# Fitting a minibinder to a Clostridium acyltransferase

The site on this Clostridium acyltransferase posed a problem of mixed chemistry: a 63-residue minibinder had to cover aromatic side chains on the target's strands while satisfying polar groups in the neighbouring loops. All structures and outcomes here were computed, and none was confirmed by experiment.

Target sequence: MSVTSVLIKCIKWSLSFVRLLRIKLVYGRKVELHLFHGKPVYIGKNCSFKVIGEGKIIIHGAVYFDDYCTVLADNGRIVIENSTYFNTFSRLISKGEINIAQGCMFGSNVSIYDHDISLEVKEFGQKYSVKPVKIGEYVWCGINTVVTKNLKSNVLHVGNPVVYKKVSIPLMDRKHR

Starting binder: QYFEFFDPKMMKELRKILEENSDLTSEQIDQVMELLAERLEESGSPAQAVDILEEVIEEVQRQ

Structure prediction before any mutation:
């Protein structure tokens, strides 16, 4: 590993620490950031962590957010267990409950929502159907995936690749050979 | 420091996932795991793992 590579990594981690400190100063106990075996959360540049109303974010260490990720607890509760990684432009937005177990890997531009605009309830802006989303251990989600339902542990969901997942959840069938 | 974040157990669990959930042969899985590890080290970001995995699987299957 080159000296330049080490310096770049040190700078990135120092900036992440400053970002974490600012988030903790703004939100206090509404954002809990725990270590996992001494390993903290990493957040990249231009990430957005926000808590609105009764929202809460709890992250149990060794969690990595690459650049441009969004974590928004909009009166919802987001819990992320250890050893979970989010690539660039991924979003978690909760109005109820999102729980992500350990060891998950999310590709670029993955969206996780526990709510949807209900066509059955359209009046005056109170328009959300909210269902908890629980993602099991060691789930790998491909790029550009929208997650609105529970995912079982040890599942590989790869968006534009040739790896095909067995269908036992709402069908997201990709061409396979 | 960056490498301390990448949990070795995750690579072991990924191998099990590929064995149980893909059409790849054992030899192809070996190739995928080797290429993935090599490119992750080069990328400098553990979060790239899924994106790299997709690329590597496609490359191995083209052989």
């Amino acid at each position: 590993m080159s000296v330049t590579s080490v310096l770049i990594k040190c700078i990135k981690w120092s900036l992440s620490f400053v970002r974490l400190l600012r988030i903790k100063l703004v939100y206090g106990r509404k954002v809990e950031l725990h270590l996992f075996h001494g390993k903290p959360v990493y957040i990249g540049k231009n990430c957005s962590f926000k808590v609105i109303g009764e929202g809460k974010i709890i992250i149990h260490g060794a969690v990595y957010f690459d650049d441009y990720c969004t974590v928004l607890a909009d009166n919802g509760r987001i819990v992320i267990e250890n050893s979970t990684y989010f690539n660039t432009f991924s979003r978690l937005i909760s109005k109820g409950e999102i729980n992500i177990a350990q060891g998950c890997m999310f590709g670029s531009n993955v969206s996780i929502y526990d709510h949807d605009i209900s066509l059955e309830v359209k009046e005056f802006g109170q328009k959300y159907s909210v269902k908890p989303v629980k993602i099991g251990e060691y789930v790998w989600c491909g790029i550009n995936t929208v997650v609105t339902k529970n995912l079982k542990s040890n599942v590989l969901h790869v968006g534009n690749p040739v790896v095909y997942k067995k269908v036992s959840i709402p069908l997201m069938d990709r061409k396979h050979r | 420091q960056y490498f301390e974040f990448f949990d070795p157990k995750m690579m072991k669990e990924l191998r099990k996932i590929l064995e149980e959930n893909s059409d790849l042969t054992s030899e192809q899985i070996d190739q995928v795991m080797e290429l993935l590890a090599e490119r992750l080290e080069e990328s400098g970001s553990p979060a790239q793992a899924v994106d790299i995995l997709e690329e590597v699987i496609e490359e191995v299957q083209r052989q």

Each trial mutated the best binder so far, called the parent sequence, and was compared with it.

## 1. Ala49 and Glu58

Lysine went in place of Ala49, which rested against the target's Trp140, and proline in place of Glu58, which had no stable contact. The pair was a predicted setback for binding. No reliable complex emerged; lysine may have crowded the ring, or proline disrupted the helix.

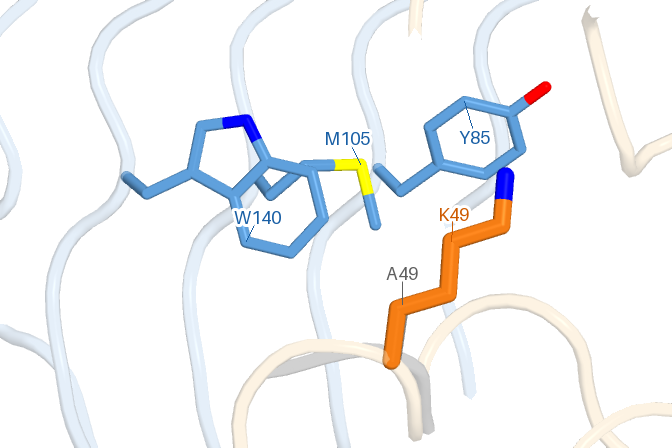
Lysine in place of Ala49 near target Tyr85, Met105 and Trp140, with the old side chain gray, the new orange and target residues blue. Only one of the repeated predictions is pictured each time, with dashes for its possible hydrogen bonds; the text follows the consensus of the predictions, so the two can differ.

## 2. Glu4 and Leu18

Glutamine in place of Glu4 accompanied alanine in place of Leu18. The originals grazed target Lys39 and Leu156, respectively. This binder was predicted to stick less well than its parent. Its placement was uncertain, and such light contacts offered little explanation.

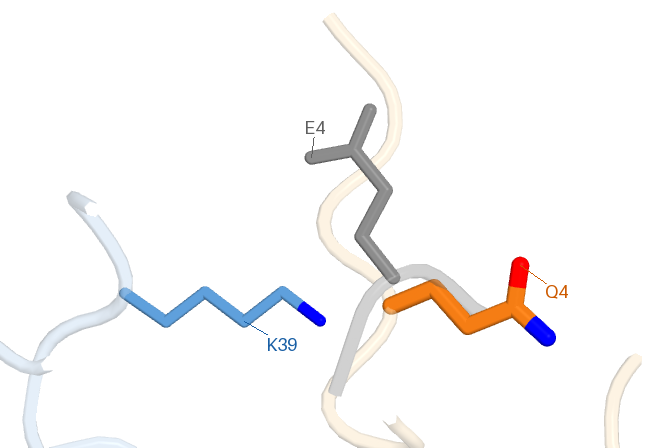
Glutamine in place of Glu4 near target Lys39.

## 3. Phe3 and Ser45

Tyrosine went in place of Phe3, which brushed target Lys9, and asparagine in place of Ser45, which hydrogen-bonded to target Asp66. Predicted binding hardly changed, so the parent stayed. Asparagine, also a donor, kept that bond, although Tyr3 found no partner and binder Pro46 lost contact with target Tyr64.

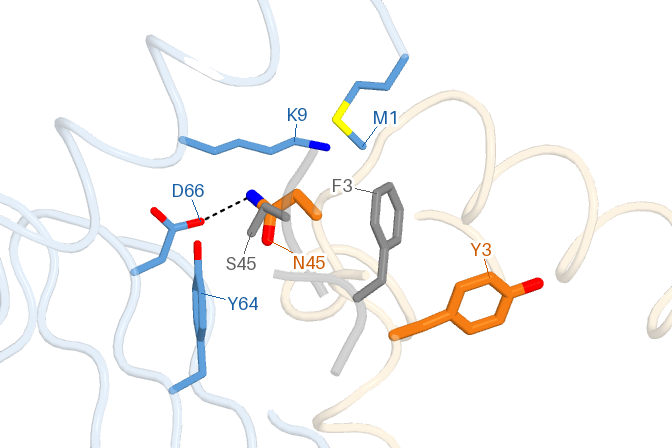
Tyrosine in place of Phe3 and asparagine in place of Ser45, with target Lys9, Tyr64 and Asp66.

## 4. Phe3 and Glu58

Histidine in place of Phe3, barely touching target Lys9, came with isoleucine in place of the unengaged Glu58. The change was predicted to be neutral. Neither new residue held the target, though binder Phe6 gained packing against target Tyr85 and Met105.

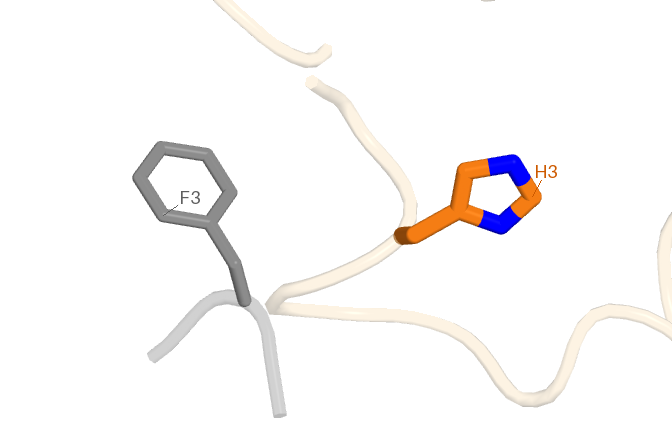
Histidine in place of Phe3, old binder overlaid on the new pose, with no target residue close enough to draw.

## 5. Pro46

Leucine went in place of Pro46, which lay against target Tyr64 and Tyr85. The variant was expected to bind more weakly than the parent. It could not be placed reliably. Proline's compact ring probably suited both the tyrosines and the start of the binder's third helix.

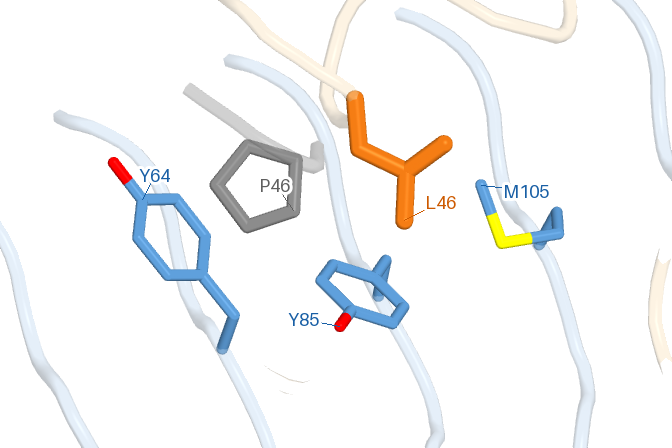
Leucine in place of Pro46 beside target Tyr64, Tyr85 and Met105.

## 6. Glu58

Phenylalanine was tried in place of Glu58, which had no steady partner. It left predicted binding about the same. The binder shifted, but the ring made no lasting contact, suggesting that this position lay outside the interface.

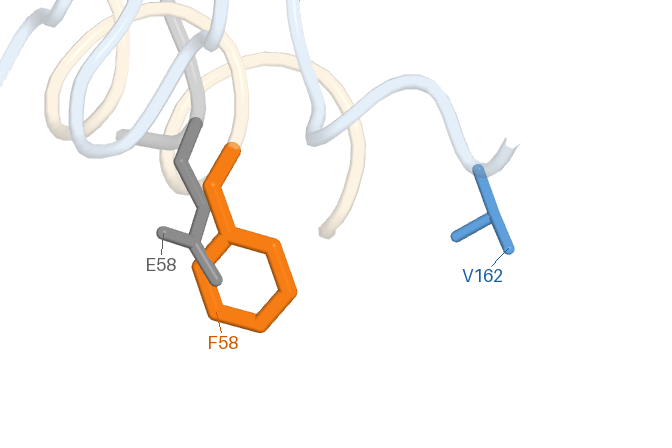
Phenylalanine in place of Glu58 near target Val162.

## 7. Met10 and Gln48

Tyrosine went in place of Met10, nestled among target Tyr85, Gly103, Met105 and Tyr138, and leucine in place of Gln48, which hydrogen-bonded to target Asn87. Together they were a predicted setback. No dependable pose resulted. A rigid ring may have fitted poorly where methionine could flex, and leucine's side chain cannot hydrogen-bond.

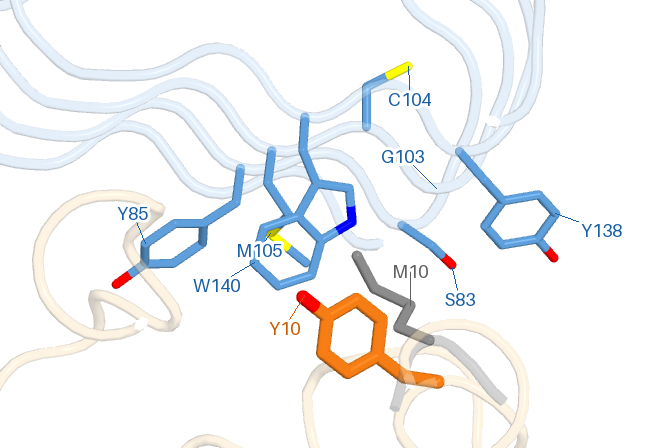
Tyrosine in place of Met10 among target Tyr85, Gly103, Met105 and Tyr138.

## 8. Tyr2

Glutamate went in place of Tyr2, which skimmed target Lys9 and Trp13. This binder was predicted to stick as well as the parent, which was retained. Glutamate made no steady contact, so the ring apparently contributed little here.

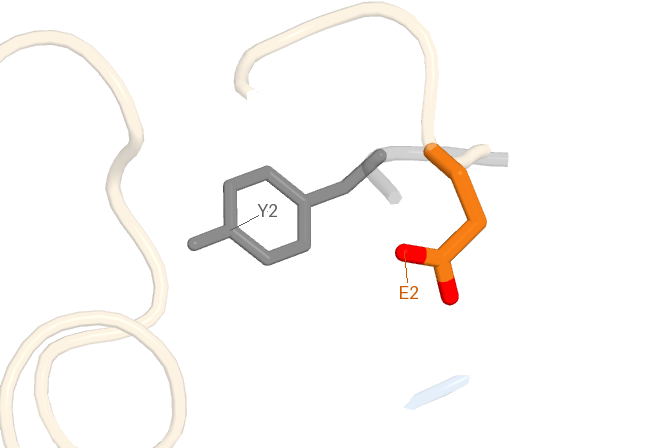
Glutamate in place of Tyr2, old binder overlaid on the new pose, with no target residue within drawing range.

## 9. Leu14 and Val50

Isoleucine went in place of Leu14, which touched target Trp140, and leucine in place of Val50, which packed against target Met105, Phe106, Gly107, Trp140 and Gly142. The mutations weakened predicted binding. The complex became uncertain, perhaps because leucine was too long or isoleucine's branching disturbed the packing.

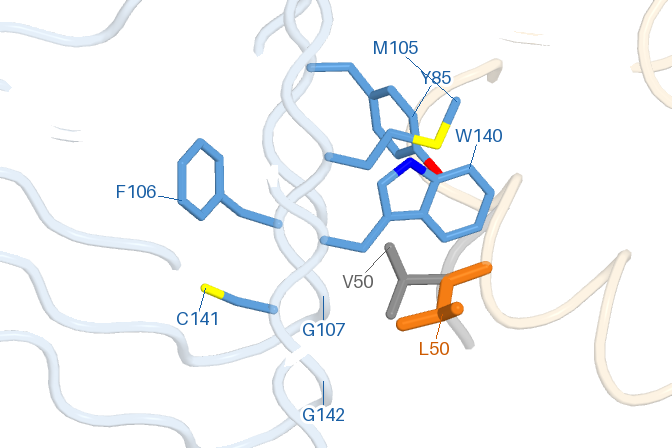
Leucine in place of Val50 against target Met105, Gly107, Trp140 and Gly142.

## 10. Ile17 and Gln48

Methionine went in place of Ile17, which touched target Asn154 and Leu156, and lysine in place of Gln48, hydrogen-bonded to target Asn87. The pair improved predicted binding and entered the parent sequence.

Methionine extended its packing to target Trp140 and Val155. Lysine kept the Asn87 bond and added a salt bridge to target Asp66, although binder Ala47 lost its backbone bond to Asn87. Greater reach, charge pairing or both could explain the gain.

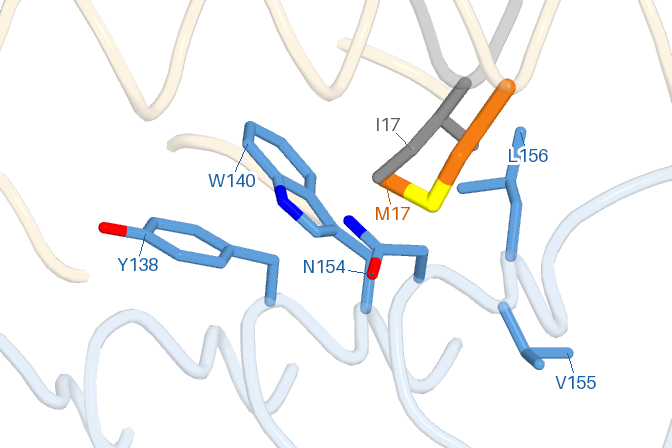
Methionine in place of Ile17 beside target Trp140, Asn154, Val155 and Leu156.

## 11. Glu54

Glutamine went in place of Glu54, which hydrogen-bonded to the backbone of target Ile143 and packed against Ile143 and Val158. This binder was predicted to stick far less well than its parent. No trustworthy pose remained. The two side chains are similar in shape, so the negative charge probably mattered, perhaps by making a stronger hydrogen-bond acceptor.

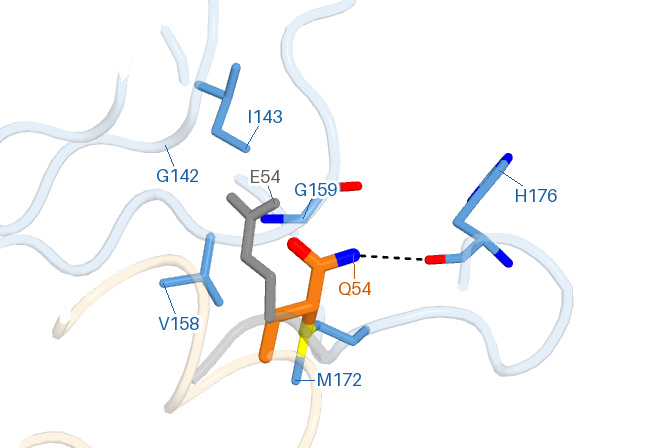
Glutamine in place of Glu54 near target Gly142, Ile143 and Val158.

## 12. Glu13 and Lys48

Tyrosine went in place of Glu13, which touched target Tyr138 and hydrogen-bonded to Asn154, and glutamine in place of Lys48, partner to target Asp66 and Asn87. Predicted binding weakened. The Tyr138 packing and Asn87 bond survived, and binder Ala47 regained its backbone bond. Losing the Asn154 bond, the salt bridge or both was the likely cost.

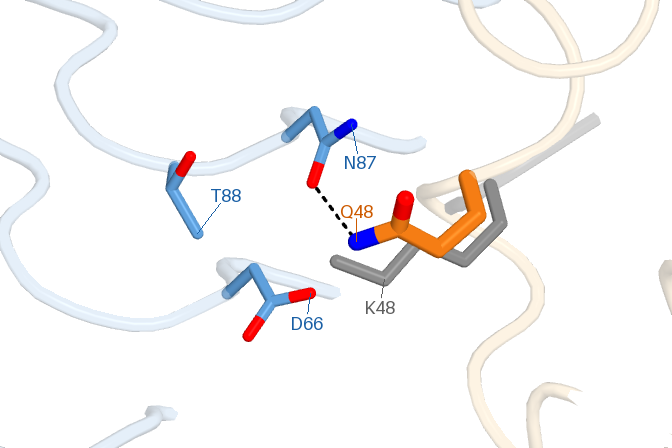
Glutamine in place of Lys48 near target Asp66, Asn87 and Thr88.

## 13. Lys9 and Met17

Glutamate in place of binder Lys9, which leaned on target Tyr138, accompanied isoleucine in place of Met17, which covered target Trp140 and Asn154 through Leu156. This was a large predicted setback. The pose was unreliable. Isoleucine had been tolerated in the starting binder, casting suspicion on the charge reversal, though neither mutation was isolated.

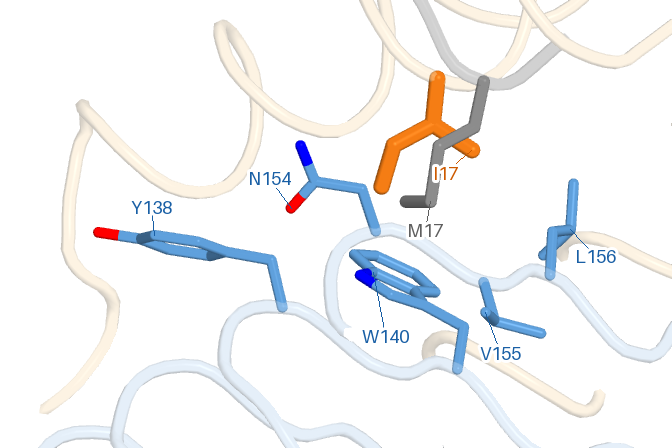
Isoleucine in place of Met17 beside target Trp140, Asn154 and Leu156.

## 14. Val50 and Ile57

Alanine went in place of Val50, pressed against target Met105 through Gly107, Trp140 and Gly142, and leucine in place of Ile57, which had no stable contact. The variant was predicted to stick far better and became the parent.

Alanine only grazed that patch, and leucine brushed target Val158. Elsewhere, binder Phe5 gained packing on target Val63, and binder Asp7 reached target Ser83 and made a backbone bond with Tyr85, while binder Asp51 lost packing on target Ile143. Less bulk at position 50 may have let the binder seat better, but leucine's share was unknown.

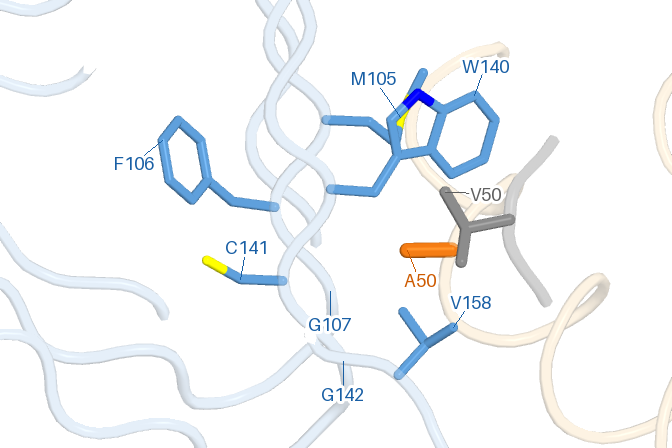
Alanine in place of Val50 facing target Met105, Gly107, Trp140 and Gly142.

## 15. Leu24 and Asp51

Lysine went in place of Leu24, which had no steady target contact, and isoleucine in place of Asp51, which hydrogen-bonded to target Asn87 and Ser108. Predicted binding fell sharply. No convincing complex formed. Isoleucine could not supply aspartate's bonds, though lysine might also have disturbed the binder's fold.

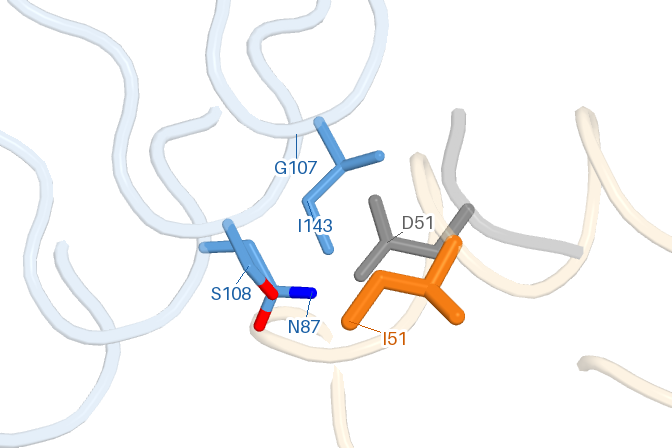
Isoleucine in place of Asp51, overlaid on the earlier pose, near target Asn87, Ser108 and Ile143.

## 16. Ala50

Glutamate went in place of Ala50, which lightly touched target Met105 through Gly107, Trp140 and Cys141. It was a major setback for predicted binding. The binder had no reliable placement, probably because a larger, charged group would be buried in a tight, mostly nonpolar space.

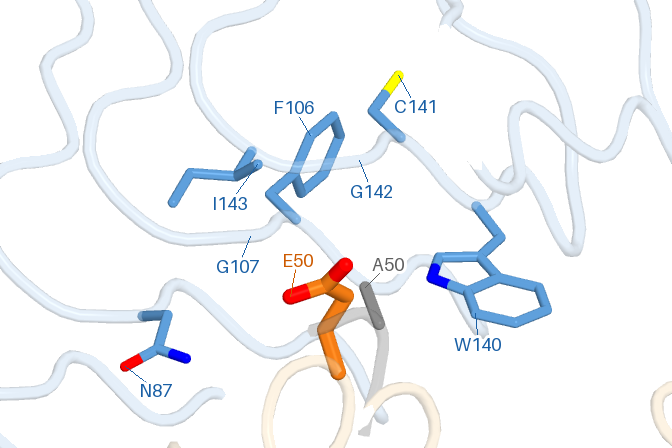
Glutamate in place of Ala50 near target Phe106, Gly107, Trp140 and Cys141.

## 17. Phe3 and Asp23

Valine went in place of Phe3 and tryptophan in place of Asp23, neither of which steadily touched the target. This binder was expected to stick about as well as the parent, and was not kept. Valine stayed unengaged, and tryptophan packed on target Lys166 without evident benefit.

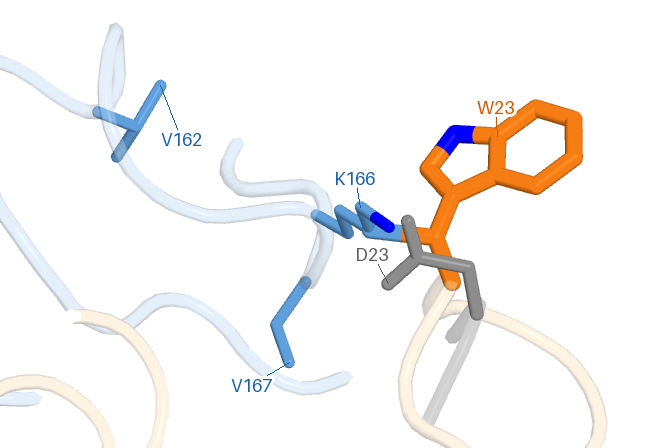
Tryptophan in place of Asp23 near target Val162, Lys166 and Val167.

## 18. Tyr2 and Ser22

Glutamate in place of Tyr2, now packed on target Lys9, came with threonine in place of the unengaged Ser22. The mutations weakened predicted binding.

Glutamate barely reached Lys9, and threonine found no partner. Binder Phe5 lost target Val63 and Tyr64, and binder Asp7 lost its backbone bond with target Tyr85. Glutamate had been neutral in trial 8, so either this parent relied more on Tyr2 or threonine contributed.

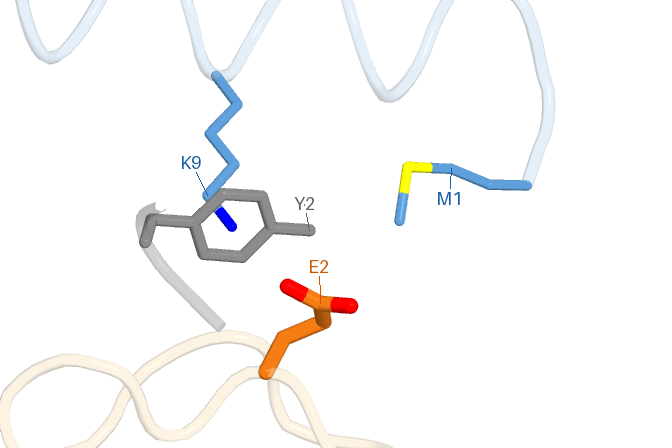
Glutamate in place of Tyr2, old binder overlaid on the new pose, near target Met1 and Lys9.

## 19. Asn21

Glutamine went in place of Asn21, which grazed target Asn154, Val163 and Tyr164. It was a predicted improvement and was kept. Glutamine hydrogen-bonded to the backbone of target Asn154 and Leu156; its extra methylene probably brought the amide within reach.

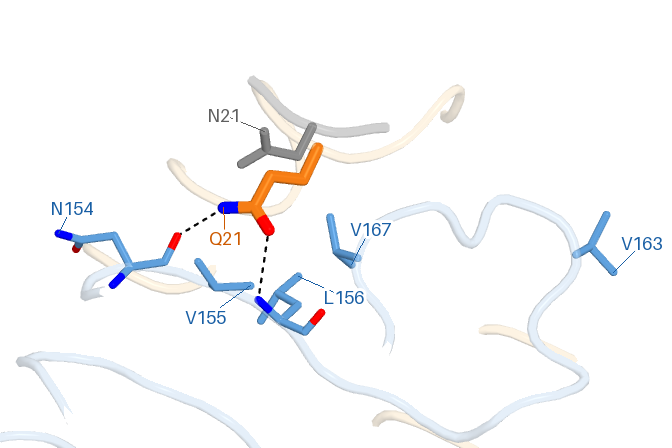
Glutamine in place of Asn21 beside target Asn154, Val155 and Leu156.

## What the predictions favored

The best design came from trial 19. It carried Met17, Gln21, Lys48, Ala50 and Leu57, had a confidently modelled interface, and was predicted to bind far better than the starting binder.

Final binder: QYFEFFDPKMMKELRKMLEEQSDLTSEQIDQVMELLAERLEESGSPAKAADILEEVLEEVQRQ

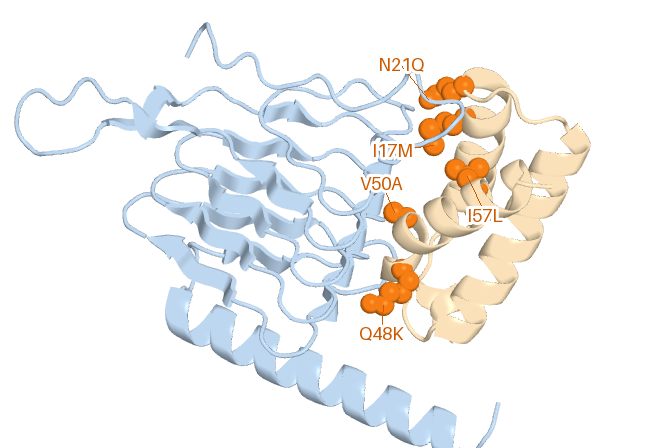
The final complex, with the target pale blue, the binder pale orange and side chains that differ from the start as orange spheres.

The predictions favored closely fitted nonpolar packing: binder Phe5 and Pro46 against target Tyr64 and Tyr85, and binder Met10, Leu14 and Ala49 around target Trp140. Flexible Met17 suited the neighbouring target loop. Position 50 appeared to need a small, uncharged side chain, although alanine's gain was never separated from that of Leu57.

Around this core, the favored binder offered Gln21 to the backbone of target Asn154 and Leu156, a donor at position 45 and positive Lys48 to target Asp66, Asp51 to target Asn87 and Ser108, and acidic Glu54 near target Val158. Binder positions 3 and 58 offered little to gain.

Single mutations argued against leucine at binder position 46, glutamate at 50 and glutamine at 54. Paired mutations suggested, less firmly, avoiding extra bulk at 10, 49 and 50, negative charge at 9, and nonpolar side chains at 48 and 51.